# A helical minibinder against a VanZ-like protein

The target, a VanZ-like domain-containing protein from Desulfobacterales: MKRSLQYFFYYWFPVGLYGLLIFLLSSGPIPEGGPEFFQADKVAHFFIFAGLGALCLRTLNTTALGNKVLAVLLLSMVLSSGYGISDEIHQYFIPSRNSDILDALADICGSIAGVLVYWRIFIFRRGN

The starting binder: EKEEKEKKAEEMEAEMLFTNFWLLLLLKYYEASGGSPEEVEFIASLIEFSAYAQAAVVEEFAQ

Backbone model:
């Protein structure tokens, strides 16, 4: 019982906050996402979703799937990328936002990179 | 056993610092992008709560 609560606040609550911030960024107090924002936007998408991918891996590695390295890595990438794709679809329906296929690509590439980097630094090194 | 718990707690602390850093960075990005001061303050409070809750988990595990 106490371990269930500890698990939630240590692993899932930060992931939820991160996702909320992504939603707020895409939902926008920025009715005029101007050209300047778009040029920096691809880099931001990459690093934002690299963070999400890493946090997903951090959490999922503690589940029963943690014994299956490839499965954990792939699931983390899919969940993070899937959230990014859904976020881009959401932006498409916001009149003041200019959703771009390259944004979705940056989300996917960032997710993959973040998962792999987190795995190398925090998981692989512990196995040595 | 005690050494193993202490090493795991150190690893958890490193993960906690990583997690909190990225949350704060994203919040700062939201603020710089024109985010509402009220929303920024609210989310900052949640991140602070998350950081304290995480630290408590790490400390309890280390005992």

The site is a largely hydrophobic helical surface. The binder's first helix runs from target Arg126 and Phe122, past Leu55, to Leu21 and Leu25; its second lies along target Leu17, Phe13 and Tyr10. All structures and binding effects here come from computation, not experiment.

Each round changes the binder and compares it with the reference, the best design so far.

## Along the two helices

Round 1. What follows from tryptophan 22 to leucine, tyrosine 30 to leucine and valine 57 to phenylalanine?

Prediction: Binding is about level, and the reference stays. Binder Leu22 trades target Phe47 for Leu55, Leu30 loses target Pro29, and Phe57 adds target Tyr7. Gains and losses may cancel.

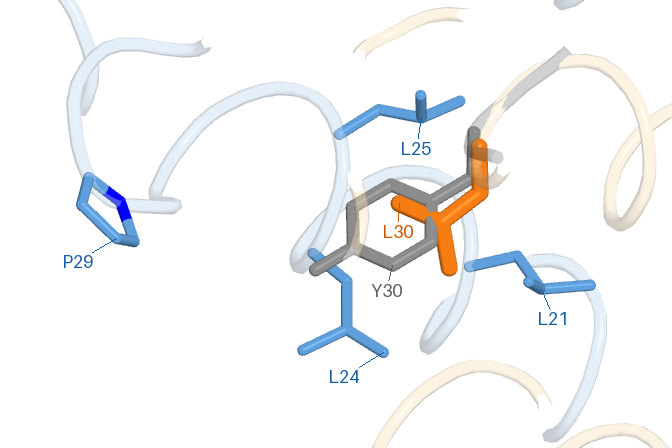
Tyrosine 30 to leucine, old side chain gray and new orange, with target Leu21, Leu24, Leu25 and Pro29 in blue. In every panel, a dashed line is a polar contact in that particular model; the text follows the consensus of the predictions, so the two can differ.

Round 2. How do glutamate 15 to aspartate, tyrosine 29 to lysine and leucine 46 to serine fare?

Prediction: The set is computed to be unfavorable. Binder Asp15 moves the salt bridge from target Arg126 to Arg58 and hydrogen-bonds to target Tyr10 and Tyr118. Binder Lys29 loses target Ala44, while Ser46 sets a hydroxyl against target Phe13 and Leu17, possibly a poor match.

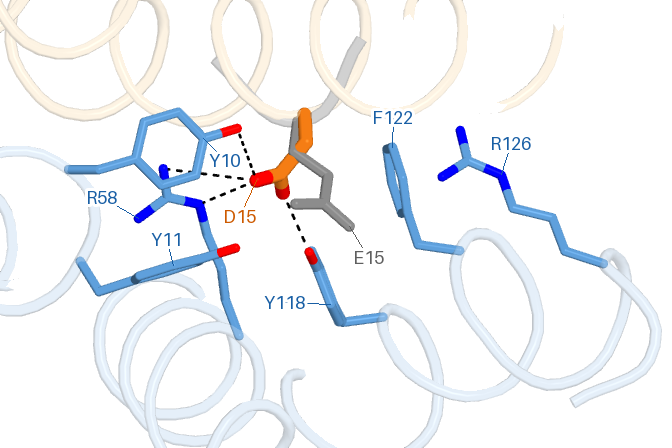
Glutamate 15 to aspartate, with target Tyr10, Arg58, Tyr118 and Arg126.

Round 3. And isoleucine 43 to alanine, valine 57 to tyrosine and phenylalanine 61 to valine?

Prediction: This design comes out ahead and becomes the reference. Binder Tyr57 keeps target Gln6 and Tyr10 and adds Tyr7, plausibly useful aromatic packing, though phenylalanine does likewise in round 1. Binder Ala43 withdraws to the fringe of target Leu21, and position 61 makes no steady contact either way. No single change can take the credit.

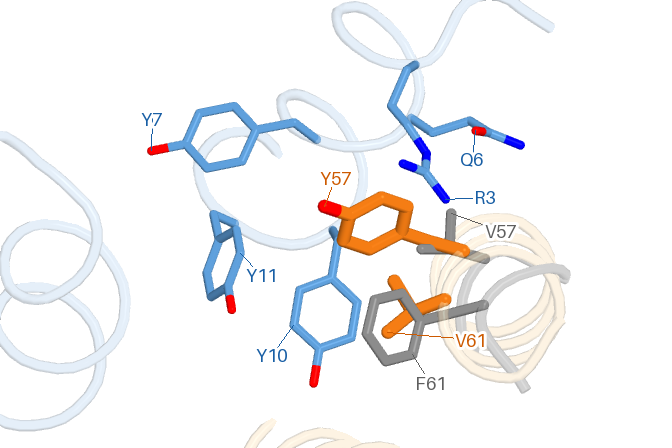
Valine 57 to tyrosine and phenylalanine 61 to valine, with target Gln6, Tyr7 and Tyr10.

## The hydrophobic middle

Round 4. What about methionine 16 to asparagine, leucine 26 to isoleucine and tyrosine 30 to arginine?

Prediction: Together they are predicted to diminish binding. Binder Asn16 gains a hydrogen bond to target Tyr10, and Ile26 exchanges target Ile48 for Ile22. Binder Arg30 loses target Leu24, and its charge may sit badly beside Leu25.

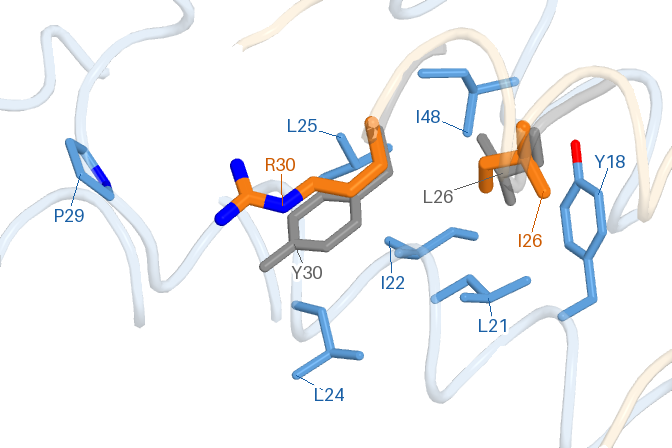
Leucine 26 to isoleucine and tyrosine 30 to arginine, with target Ile22, Leu24, Leu25 and Ile48.

Round 5. Where do phenylalanine 18 to methionine, tyrosine 30 to phenylalanine and glutamate 39 to arginine lead?

Prediction: The computed effect is roughly neutral. Binder Met18 loses target Ala54 but holds Leu55, Tyr118 and Phe122. Binder Phe30 keeps both target leucines, suggesting the hydroxyl is dispensable, and position 39 meets target Leu24 with either charge.

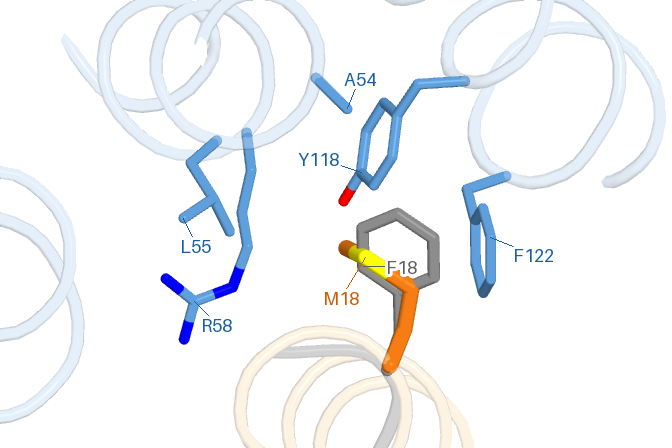
Phenylalanine 18 to methionine, with target Ala54, Leu55, Tyr118 and Phe122.

Round 6. Now take phenylalanine 18 to serine, leucine 23 to arginine and tyrosine 30 to lysine: what happens?

Prediction: The variant falls far behind in the prediction, with no reliable placement on the target. The original side chains cover target Tyr118 and Phe122, Pro14 to Tyr18, and Leu24 and Leu25, respectively. Polar replacements probably forfeit that hydrophobic burial.

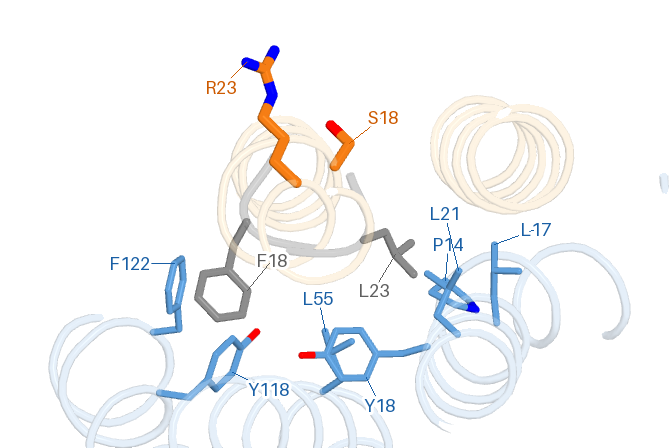
Phenylalanine 18 to serine and leucine 23 to arginine, overlaid on the reference pose, with target Leu17, Tyr18, Tyr118 and Phe122.

Round 7. In the second helix, what comes of alanine 43 to leucine, leucine 46 to phenylalanine and phenylalanine 49 to proline?

Prediction: These are computed to be strongly unfavorable. Binder Leu43 packs against target Leu21, and Phe46 shifts from target Leu17 to Phe13. Binder Pro49 gives up target Phe9 and Phe13 and, lacking a backbone NH, may also distort the helix.

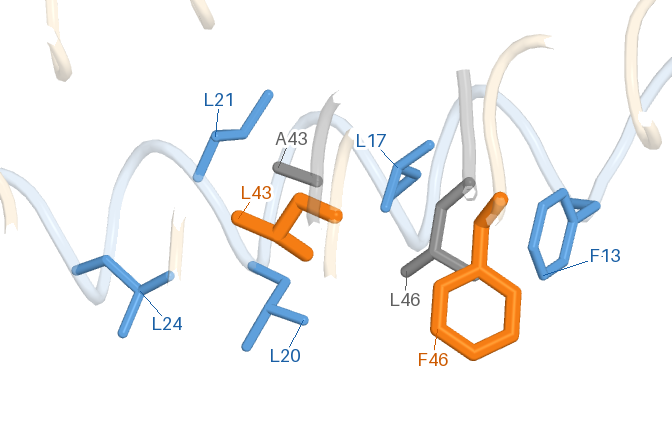
Alanine 43 to leucine and leucine 46 to phenylalanine, with target Phe13, Leu17 and Leu21.

Round 8. What of phenylalanine 49 to isoleucine, serine 50 to proline and glutamate 60 to arginine?

Prediction: Binding is predicted to diminish sharply. Binder Ile49 retains target Phe9 but not Phe13; Pro50 still meets Phe13 but may strain its own helix. Binder Arg60 hydrogen-bonds to target Gln6 yet approaches Arg3, a likely repulsion.

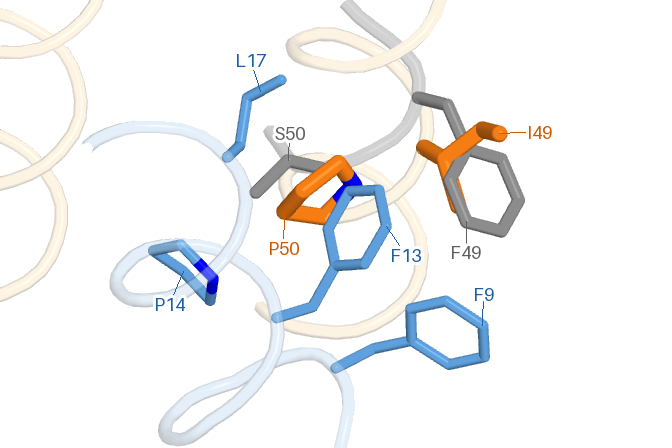
Serine 50 to proline and phenylalanine 49 to isoleucine, with target Phe9 and Phe13.

Round 9. How does the binder respond to leucine 26 to lysine, serine 33 to glycine and isoleucine 47 to leucine?

Prediction: It comes out far behind, and its pose is uncertain. In the reference, binder Ser33 touches target Pro31 and Ile47 touches target Leu17. Binder Leu26 nestles among target Tyr18, Leu21, Leu25 and Ile48, so burying a charge there is the likeliest cost.

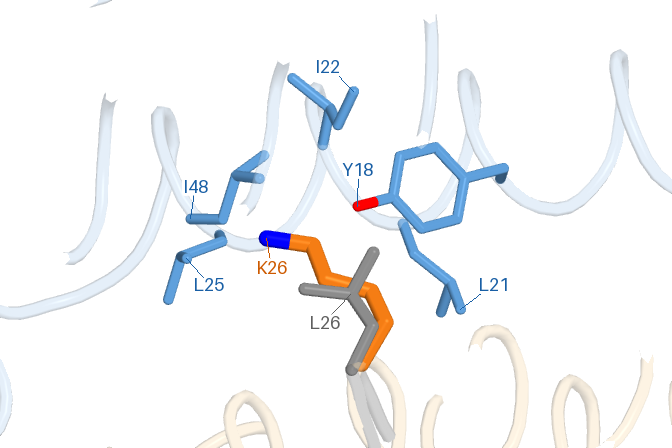
Leucine 26 to lysine, with target Tyr18, Leu21, Leu25 and Ile48.

Round 10. What do tyrosine 29 to arginine, tyrosine 30 to phenylalanine and phenylalanine 49 to tyrosine do?

Prediction: Computed binding hardly moves. Binder Phe30 preserves its contacts, but Arg29 keeps only target Leu25, dropping Ala44 and Ile48, and Tyr49 leaves target Phe9 and Phe13. Those lost contacts seem not to be essential.

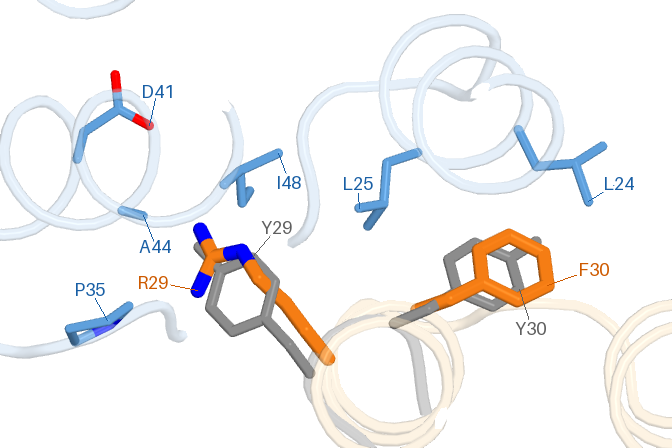
Tyrosine 29 to arginine and tyrosine 30 to phenylalanine, with target Leu24, Leu25, Ala44 and Ile48.

Round 11. Consider glutamate 1 to serine, tryptophan 22 to leucine and tyrosine 30 to leucine: how do they compare?

Prediction: They are predicted to boost binding greatly, making this the new reference. Binder Leu22 stays on target Gly51 and swaps Phe47 for Leu55, Leu30 keeps target Leu24 and Leu25, and position 1 remains without steady contact. Compact aliphatic side chains may fit better here. Yet the same leucines bring no net gain in round 1, so the accompanying changes seem to matter in a way the contacts do not explain.

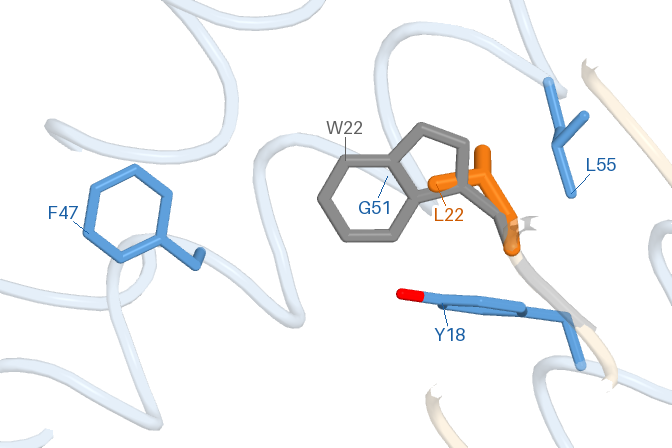
Tryptophan 22 to leucine, with target Phe47, Gly51 and Leu55.

## The flanks and their neighbors

Round 12. What results from phenylalanine 18 to leucine, leucine 27 to asparagine and glutamate 60 to glutamine?

Prediction: The variant roughly ties with the reference. Binder Leu18 loses target Ala54 but holds Tyr118 and Phe122, suggesting that hydrophobicity matters more than a ring. Binder Asn27 settles against target Leu21, and Gln60 replaces a salt bridge to target Arg3 with a hydrogen bond to Gln6.

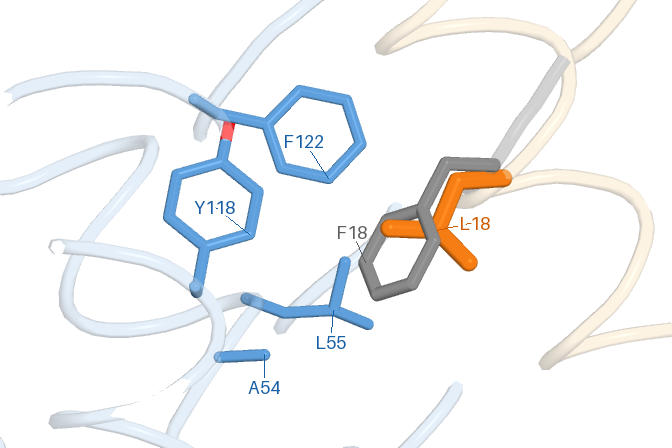
Phenylalanine 18 to leucine, with target Ala54, Tyr118 and Phe122.

Round 13. And glutamate 15 to phenylalanine, glutamate 39 to methionine and serine 50 to glutamate?

Prediction: This trio is computed to be highly unfavorable. Binder Phe15 keeps target Phe122 but cannot form the salt bridge to Arg126, and binder Glu11 loses its backbone hydrogen bond to that arginine. Binder Met39 packs against target Leu24, while Glu50 brings charge to target Phe13 and Pro14. The loosened hold on Arg126 is a plausible cause.

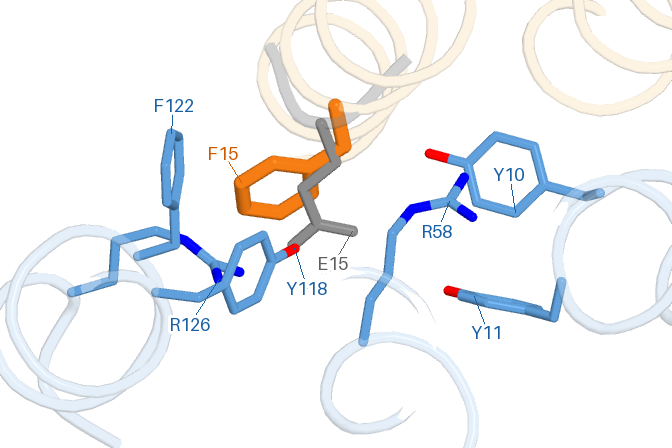
Glutamate 15 to phenylalanine, with target Arg58, Phe122 and Arg126.

Round 14. How about methionine 16 to valine, leucine 27 to isoleucine and tyrosine 29 to tryptophan?

Prediction: The design comes out behind. Binder Val16 gains packing with target Tyr10, Ile27 only grazes target Leu21, and Trp29 loses target Ile48. Binder Leu26 also loses target Leu25, and Thr19 its hydrogen bond to target Arg58, perhaps reflecting a shifted first helix.

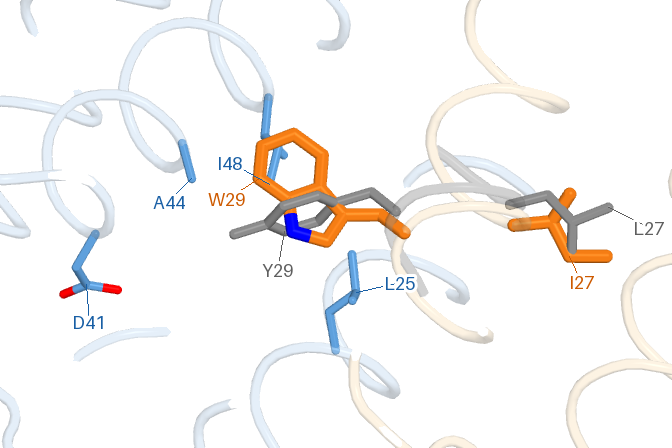
Tyrosine 29 to tryptophan and leucine 27 to isoleucine, with target Leu25, Ala44 and Ile48.

Round 15. What is the effect of glutamate 11 to serine, alanine 14 to leucine and serine 50 to aspartate?

Prediction: Computed binding is little altered. Binder Ser11 still hydrogen-bonds to target Arg126, and Leu14 packs against target Phe122. Binder Asp50 adds target Pro14 to Phe13, so charge here is evidently tolerable in some combinations.

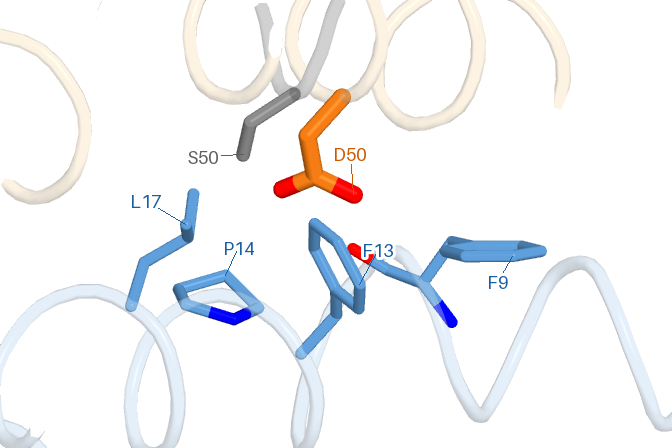
Serine 50 to aspartate, with target Phe13 and Pro14.

Round 16. What happens with alanine 14 to leucine, glycine 34 to lysine and valine 58 to asparagine?

Prediction: These are predicted to diminish binding severely. Binder Leu14, tolerated in round 15, merely brushes target Phe122, and Asn58 loosens the packing on target Tyr10. Binder Lys34 loses glycine's faint contact with target Pro29; the turn between the helices may need glycine's flexibility.

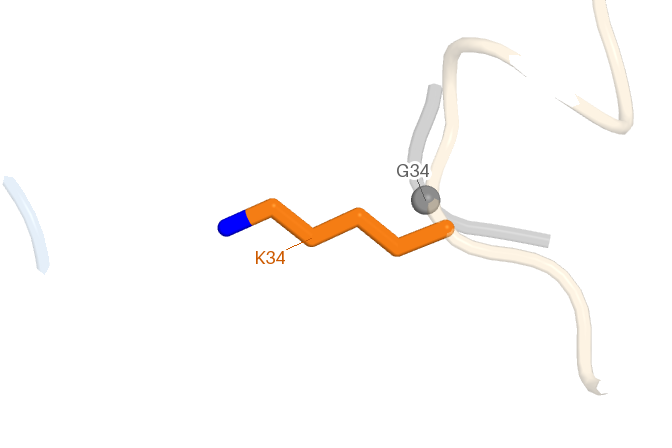
Glycine 34 to lysine, with no target residue near enough to show.

Round 17. How do leucine 26 to isoleucine, glutamate 39 to arginine and alanine 53 to proline turn out?

Prediction: They are computed to be about neutral. Binder Ile26 again trades target Ile48 for Ile22, making it a less likely culprit in round 4. Binder Arg39 leans on target Leu24, and Pro53 keeps target Phe9 and adds Met1. Proline's cost apparently depends on where it sits.

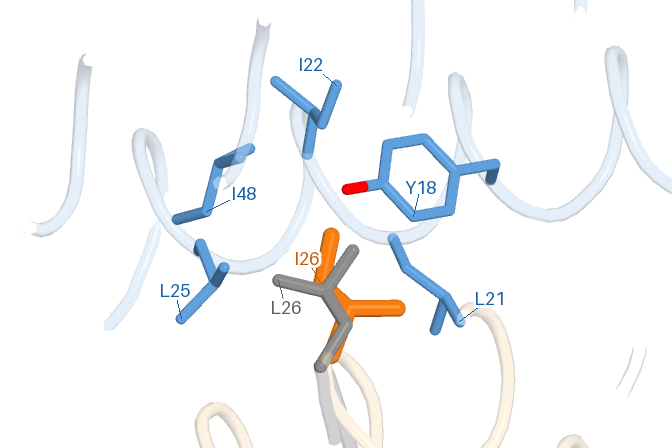
Leucine 26 to isoleucine, with target Tyr18, Leu21, Ile22, Leu25 and Ile48.

Round 18. What follows from serine 36 to leucine, serine 50 to glutamine and glutamine 54 to valine?

Prediction: The variant ends up behind the reference. Loop position 36 makes no steady contact either way. Binder Gln50 adds target Pro14 to Phe13, while Val54 loses Pro14 and keeps Tyr10. Binder Thr19 loses its hydrogen bond to target Arg58, and Tyr57 loses target Tyr7; either loss may contribute.

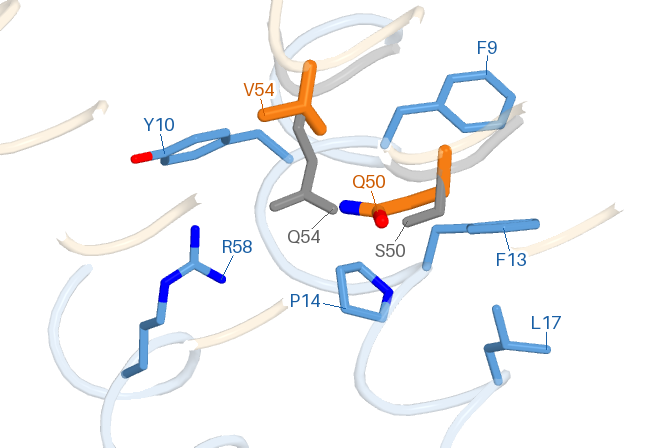
Serine 50 to glutamine and glutamine 54 to valine, with target Tyr10, Phe13, Pro14 and Arg58.

## The whole interface

The best design, carrying the changes of rounds 3 and 11, is: SKEEKEKKAEEMEAEMLFTNFLLLLLLKYLEASGGSPEEVEFAASLIEFSAYAQAAYVEEVAQ

It comes out far ahead of the start in the prediction, with a confidently modelled interface.

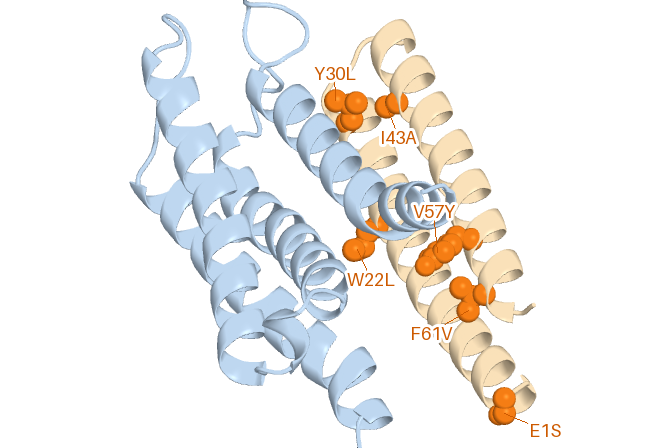
The final complex, target pale blue and binder pale orange, with side chains that differ from the start as orange spheres.

What, then, does this target want? Although every change is tested in company, the predictions favor a hydrophobic stripe on the binder's first helix: phenylalanine, leucine or methionine at 18 against target Tyr118 and Phe122, and leucines at 22, 23, 26 and 30 over the surface from target Leu55 to Leu24 and Leu25. Beside it, they favor binder Glu15 paired with target Arg126, and Thr19 hydrogen-bonded to target Arg58.

On the second helix, they favor Leu46 against target Leu17, a small residue at 50 by target Phe13, and Gln54, Tyr57 and Val58 around target Tyr10. They weigh against positive charge at binder positions 23, 26, 30 and 60, serine at 18, proline at 49 or 50, and replacing the loop's Gly34 with lysine.